# Reading the interface of a minibinder against a beetle ATRX-like protein

The target is transcriptional regulator ATRX-like isoform X2 from the beetle Dendroctonus ponderosae, and the sequence shown may be a single domain of it. The site combines a short strand, part of a helix and several loops rich in acidic residues.

Target sequence: MIGANNRFVHLLLKVLICKNCYHFNTSGEFKKDEDGSELYCRWCGQGGQVLCCSSCEFVFCKRCIKNNFGVKKFKEIRNSDDWSCFRCHPEQLSSLRASCAEFMEYYRTELAYKMIRLFL

The starting minibinder, 80 residues long: QEKYSKEYEELRKTFKPEKGTLKLKNVTIPYEIFEESPGDYVVVLFVKGSEVTRKEIKKAKNAINFGKGGRYRFLIVNIN

Predicted structure:
């Protein structure tokens, strides 16, 4: 994900995101277009070039898809007649979710160690 | 609907579009791209409501080649 410090967990996608992305995703209801799709990327909250899910209201921007999965994945989605997104088909996130879980376990362990030292 | 026609008419009066057509499996969708300011685009899709489904609109939004970087929003104009 883009940003200097991806230390936050996306509450729905369960991947690491930056602070600004987290604030967007916890901000409330999300505006929709006339075709039922949301206006802003559910990963990062940015507009611009978004790809619409065929099955739900979520959209995801070109930058998030390219940065997390590469240009080839973006082109596959763009050329698809029927794309189900990362909410609808979360197995696409398995590697990113595993990395998130590893980071959170490491961070939890480091905090516990620091707390023990402070109280001894 | 009348709000659509007004916004599109203001765009056309103020800016010059790039025009194109998107040929999907069962429908052809004309479109115009307006640059409101550097990097800020409005894409107008001209839709016959009886011939274009919501899923086809999503396919059109995904299929339009955004070779230009920037921020895009969409405006749907019904041309029954």
């Amino acid at each position: 994900m883009i940003g200097a410090n991806n230390r936050f967990v996306h509450l729905l996608l369960k991947v690491l995101i930056c602070k600004n992305c987290y604030h967007f995703n916890t901000s409330g209801e999300f505006k929709k277009d006339e075709d039922g799709s949301e206006l802003y990327c559910r990963w990062c909250g940015q507009g611009g070039q978004v790809l619409c899910c065929s099955s739900c209201e979520f959209v995801f921007c070109k930058r998030c898809i390219k940065n997390n999965f590469g240009v080839k994945k973006f082109k596959e989605i763009r050329n698809s007649d029927d794309w189900s997104c990362f909410r609808c088909h979360p197995e696409q996130l398995s590697s990113l979710r595993a990395s998130c879980a590893e980071f959170m376990e490491y961070y939890r362990t480091e905090l516990a160690y620091k707390m023990i030292r402070l109280f001894l | 609907q009348e709000k659509y026609s007004k916004e599109y008419e203001e765009l056309r009066k103020t800016f010059k579009p790039e025009k194109g057509t998107l040929k999907l499996k069962n429908v052809t969708i004309p479109y115009e791209i307006f640059e409101e300011s550097p990097g800020d685009y409005v894409v107008v899709l001209f839709v016959k409501g009886s011939e274009v489904t919501r899923k086809e609109i999503k396919k059109a939004k995904n299929a339009i080649n955004f070779g230009k970087g920037g921020r895009y929003r969409f405006l749907i104009v019904n041309i029954n």

The binder initially engages mainly through its second helix, which lies against target L51 and C52 and reaches the acidic loop at D33 to D35. Each variant is compared with its parent, the best design up to that point. All structures and binding effects here are computed, and none has been tested by experiment.

## 1. F66M, R71L and F74A

What happens when the binder takes on F66M, R71L and F74A together? The variant is predicted to bind better and becomes the parent.

On helix 2, F66 rests only against target Q49. The flexible methionine adds a backbone hydrogen bond to Q49 and reaches target V50, L51, F74 and R78, a largely nonpolar patch. On strand 4, R71 grazes target G48, whereas leucine settles against Y40 and G47. Binder position 74 trades a glancing contact with target D33 for a backbone hydrogen bond, and binder N65 gains a bond to the backbone of target V50. The credit cannot be divided among the substitutions.

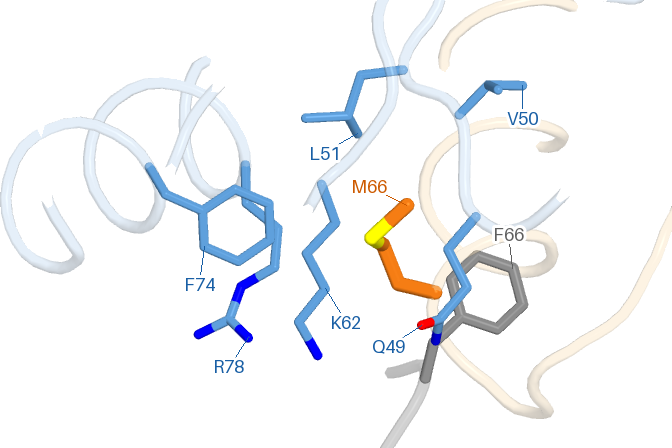
F66M beside target Q49, V50, L51, F74 and R78, with the old side chain gray, the new one orange and target residues blue. Dashes in these pictures mark polar contacts in a single prediction; the text goes by what most predictions agree on, which may be fewer bonds.

## 2. K59N, K61W and M66S

How does the binder respond to K59N, K61W and M66S, all on helix 2? Predicted affinity is far lower, so the parent stays.

In the parent, K59 lies against target D81, K61 forms salt bridges with target D33 and D35, and M66 covers the nonpolar patch. The variant has no reliable modelled placement. Losing positive charge and nonpolar bulk at once is a plausible cause.

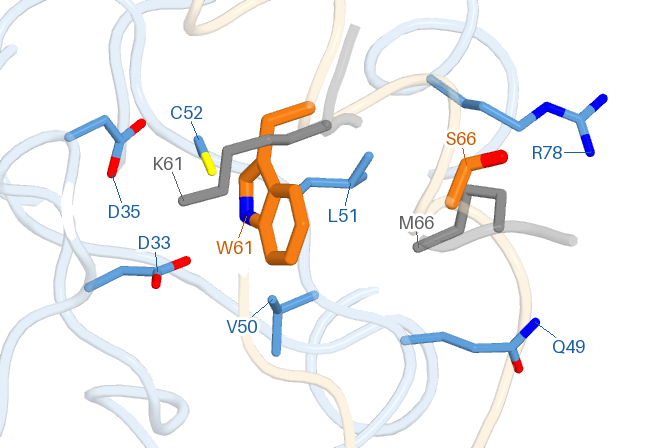
K61W and M66S laid onto the parent's pose, near target D33, D35, Q49 to C52 and R78.

## 3. V44P

What does V44P do in the binder's third strand? It is predicted to stabilize the complex, and it is carried forward.

Neither valine nor proline keeps a contact with the target, so the contacts do not explain the gain. Proline restricts the backbone and might act through the binder's own shape.

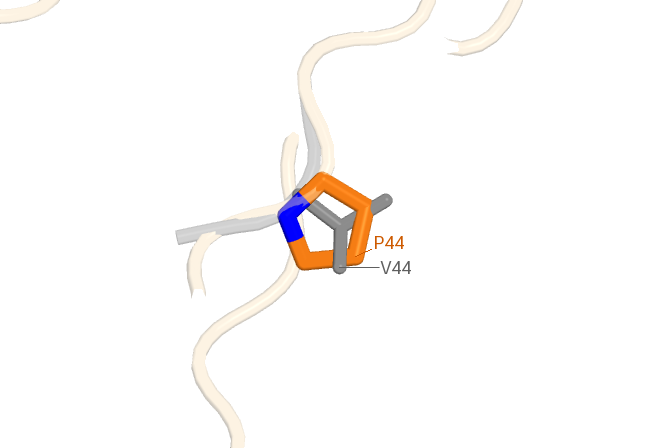
V44P, with no target residue near enough to draw.

## 4. E35K and A74F

Suppose we pair E35K with A74F, restoring the original phenylalanine: what follows? Predicted affinity is about the same, and the parent is kept.

Binder position 35, on strand 2, has no lasting target contact with either charge. At binder position 74, the backbone hydrogen bond to target D33 persists and the ring adds packing there. Binder L75 also settles against target E34, while binder I57 leaves target D35. The backbone bond evidently does not require alanine.

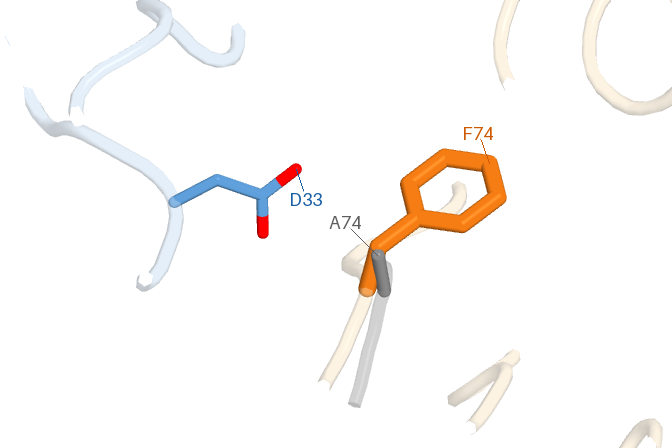
A74F next to target D33.

## 5. K61L

What should we expect from K61L alone? This substitution is predicted to weaken binding greatly and is dropped.

The parent's lysine pairs its charge with target D33 and D35 while its chain lies along D35 and C52. Leucine offers hydrocarbon but cannot form salt bridges, and no dependable bound arrangement emerges. Because the substitution stands alone, it suggests that this acidic loop needs a positive partner here.

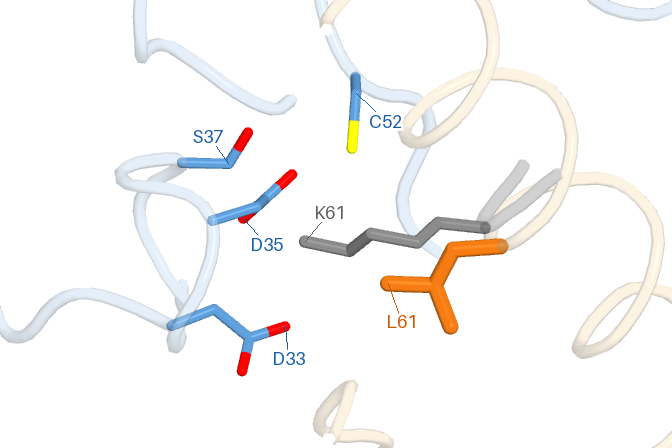
K61L superimposed on the parent's pose, with target D33, D35, S37 and C52.

## 6. K58W, N65S and M66S

Where do K58W, N65S and M66S take the design? It is predicted to bind far worse, leaving the parent in place.

Binder K58 normally lies across target C52 and hydrogen bonds to the backbone of C53 and C56, while binder N65 bonds to the backbone of target V50. Tryptophan lacks lysine's flexible amine, and the serines shorten the reach of positions 65 and 66. Any of these could matter, but the variant's placement is too uncertain to tell.

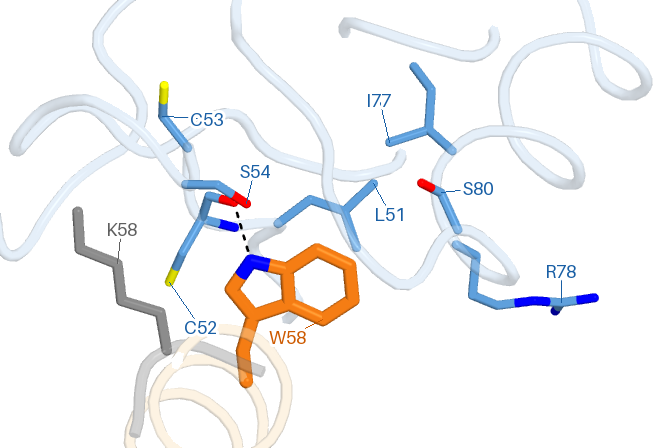
K58W among target L51 to S54, I77, R78 and S80.

## 7. M66S

And what does M66S do by itself? It is predicted to destabilize the complex, so methionine stays.

Serine holds no consistent target contact, giving up both the backbone bond to Q49 and the packing across Q49, V50, L51, F74 and R78. It is probably too short and polar for this patch. The loss is smaller than in variants 2 and 6, which suggests that their other substitutions add damage.

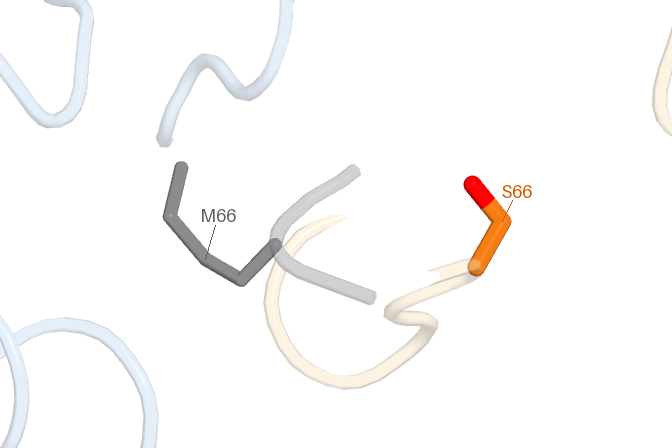
M66S with the parent laid onto the variant's pose, and no target residue close enough to show.

## 8. K58Y, K61H and L75K

How do K58Y, K61H and L75K fare together? Predicted affinity falls sharply, and none is kept.

The model finds no convincing fit. Tyrosine replaces the amine that bonds to the backbone of target C53 and C56. Histidine, shorter than lysine and mostly neutral, is probably a poor partner for target D33 and D35. Binder L75 only brushes target E34 in the parent, and a lysine there does not rescue the combination.

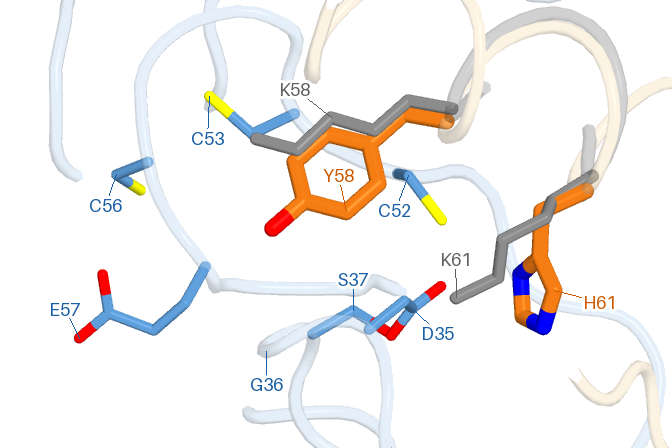
K58Y and K61H near target D35, S37, C52, C53 and C56.

## 9. L75I

What comes of L75I on strand 4? Predicted binding is essentially unchanged, and the parent keeps leucine.

Both isomers merely skim target E34, so moving the branch point probably matters little. Binder K59 gains a hydrogen bond to the backbone of target R78, without clear benefit.

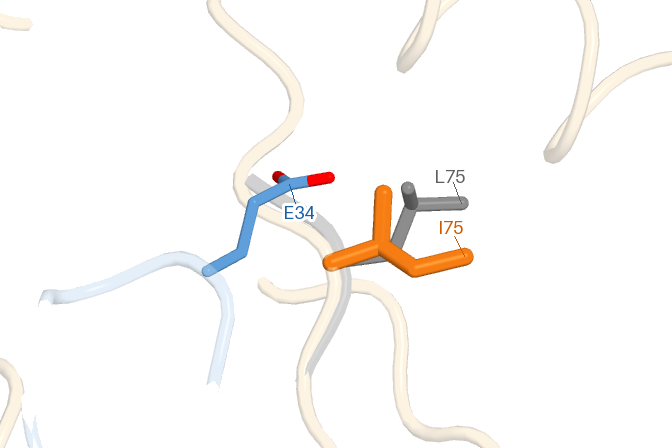
L75I beside target E34.

## 10. I76A

One residue along, what is the effect of I76A? The variant is predicted to bind about as well as the parent, which is retained.

Isoleucine makes a backbone hydrogen bond to target E34. Alanine bonds to target D33 instead and touches D35, while binder N78 takes up hydrogen bonding with E34. Binder E7 loses its unfavorable closeness to target E34, but K61 loses packing against target D35, and M66 its backbone bond to target Q49. The gains and losses appear to cancel.

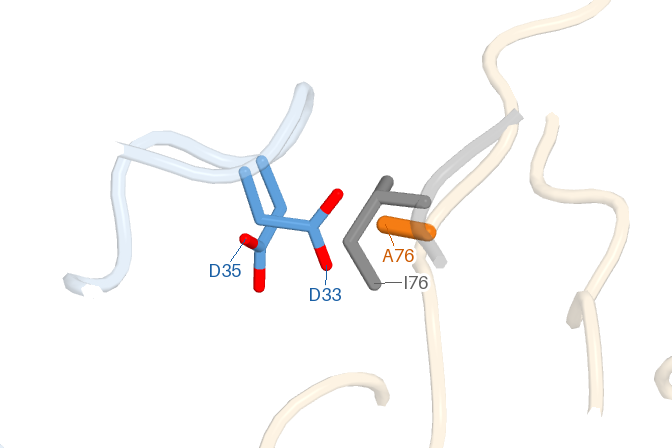
I76A near target D33 and D35, with the parent laid onto the variant's pose.

## 11. I57Y and K61E

What if helix 2 carries I57Y and K61E? The pair is predicted to destabilize the complex severely and is discarded.

Both original residues contact target D35, and the variant cannot be placed with confidence. Glutamate would bring negative charge toward target D33 and D35, likely turning attraction into repulsion. That agrees with K61L, although the bulkier tyrosine may contribute.

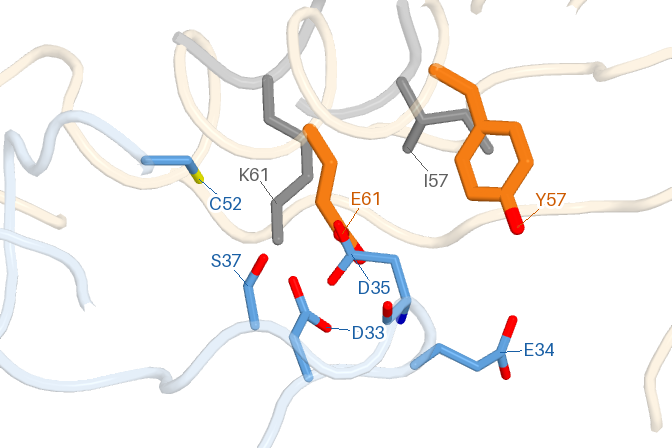
K61E and I57Y overlaid on the parent's pose, with target D33 to D35, S37 and C52.

## 12. G49A and Y72V

Which way do G49A and Y72V move the design? They are predicted to strengthen binding, and this variant becomes the parent.

Binder position 49 sits in a loop and makes no sustained target contact before or after. On strand 4, Y72 grazes target L39, and valine grazes both L39 and D33. Such faint contacts do not account for the improvement.

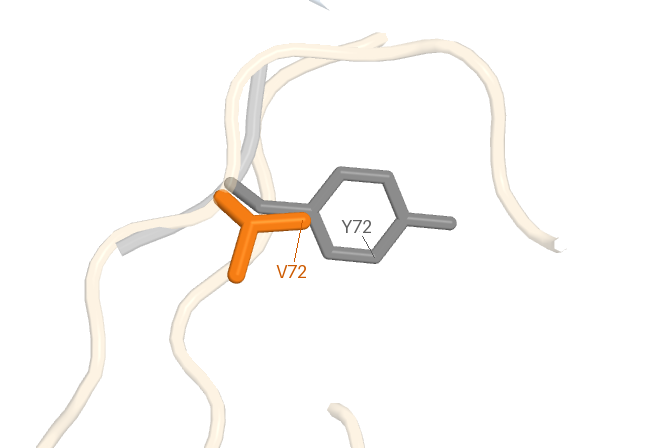
Y72V, with no target residue within drawing distance.

## 13. K59Q, N62W and M66Y

What results from K59Q, N62W and M66Y? The variant is predicted to bind much worse, and the parent stands.

In this parent, K59 forms a salt bridge with target D81 and bonds to the backbone of S80. Binder N62 fits against target L51 and C52, hydrogen bonding to the C52 backbone. Glutamine removes a charge, and the aromatic rings may crowd the target strand, though there is no trustworthy bound structure to confirm it.

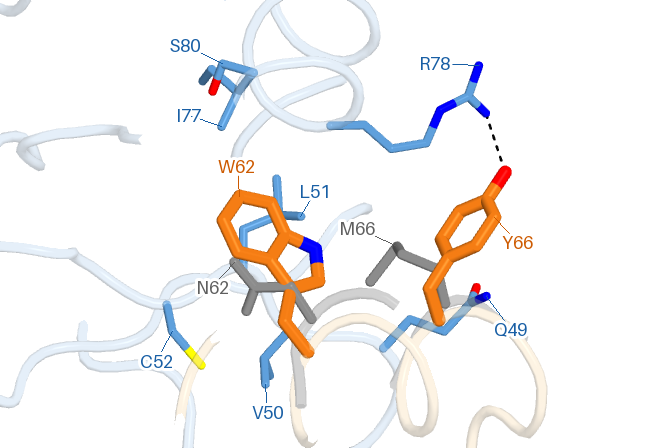
N62W and M66Y beside target Q49 to C52, I77, R78 and S80.

## 14. Y4E, K55Y and L75Y

How about Y4E, K55Y and L75Y, spread over helix 1, helix 2 and strand 4? Predicted affinity is lower, so they are set aside.

Binder Y4 has no stable target contact in the parent, but glutamate puts a like charge near target E34. K55Y keeps the packing against target S54 and loses the salt bridge to D82. Binder Y75 and L71 gain packing against target E34 and L39, respectively, while I57 leaves target D35 and I76 loses its backbone bond to E34. The added packing seems insufficient to offset these costs.

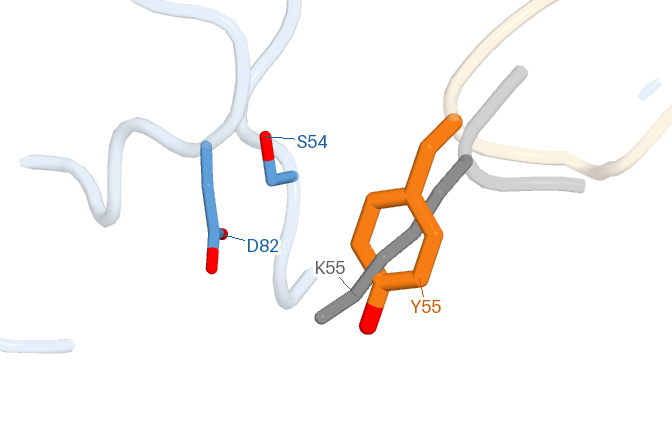
K55Y with target S54 and D82.

## 15. M66Q, R73D and L75I

What do M66Q, R73D and L75I do in combination? They are predicted to weaken binding drastically, and the parent is unchanged.

No bound position is well supported. Glutamine is about as long as methionine but would bring a polar amide to target V50, L51 and F74. Binder R73 lightly touches target D33 and L39, so aspartate there could repel D33. L75I makes little difference alone in variant 9, which points toward one or both of the others.

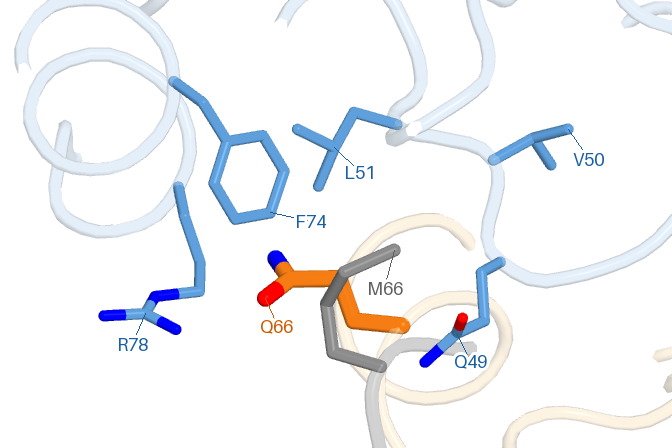
M66Q laid onto the parent's pose, among target Q49, V50, L51, F74 and R78.

## 16. R54H, K58A and L71K

How does the complex respond to R54H, K58A and L71K? Predicted affinity is far lower, and the parent is kept.

Alanine still touches target C52 but loses lysine's hydrogen bonds to the C53 and C56 backbone. Binder H54 takes over those bonds and meets target S54, whereas R54 only skims D35. L71K exchanges packing against target Y40 for a faint contact with G48. Binder K55 and I76 gain packing against target D82 and D35, respectively. Replacement contacts apparently need not equal the originals, though no single substitution can be blamed.

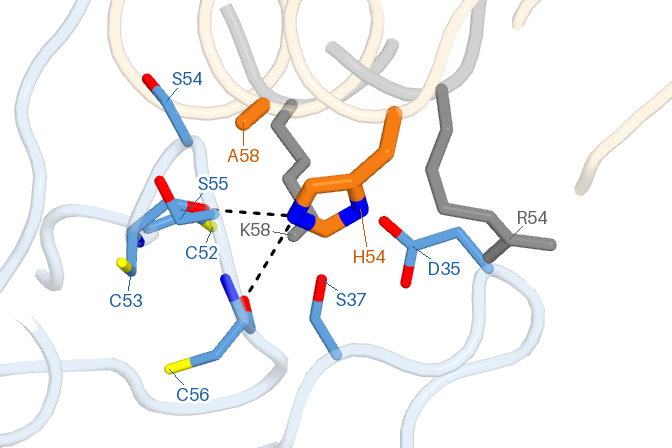
K58A and R54H near target D35, S37 and C52 to C56.

## The resulting design and what the target wants

The best design is variant 12, carrying V44P, G49A, F66M, R71L, Y72V and F74A. It is predicted to bind far better than the start, and its interface is modelled with confidence.

Final sequence: QEKYSKEYEELRKTFKPEKGTLKLKNVTIPYEIFEESPGDYVVPLFVKASEVTRKEIKKAKNAINMGKGGLVRALIVNIN

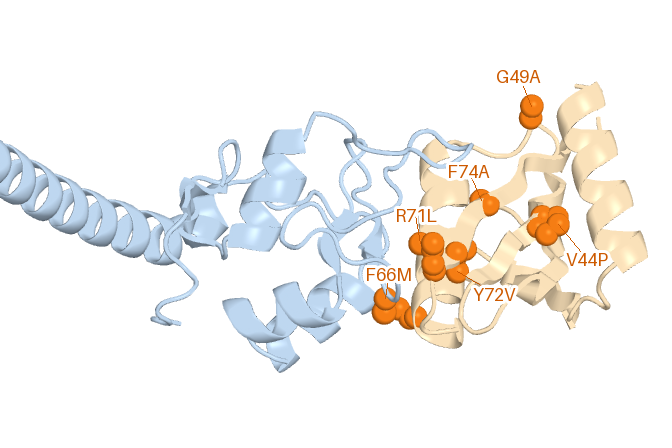
The whole final complex, with the target pale blue, the binder pale orange and side chains that differ from the start as orange spheres.

The predictions favor a binder helix that combines positive charge with a flexible nonpolar anchor. Single substitutions give the clearest support to K61, facing target D33 and D35, and M66, covering target V50, L51 and F74. Combined substitutions suggest keeping binder K55 and K59 opposite target D82 and D81, and keeping K58, N62 and N65 to hydrogen bond with the target backbone.

On binder strand 4, the models favor nonpolar L71 against target Y40, though it is never tested alone. Positions 74 and 76 bond to the acidic loop through their backbones and tolerate different side-chain sizes. V44P and the G49A and Y72V pair help for reasons the contacts leave open.

The predictions argue against removing the charge at binder position 61 or putting a small polar residue at 66. More tentatively, they discourage acidic residues facing target D33 to D35 and bulky aromatics in place of the helix's hydrogen-bonding side chains.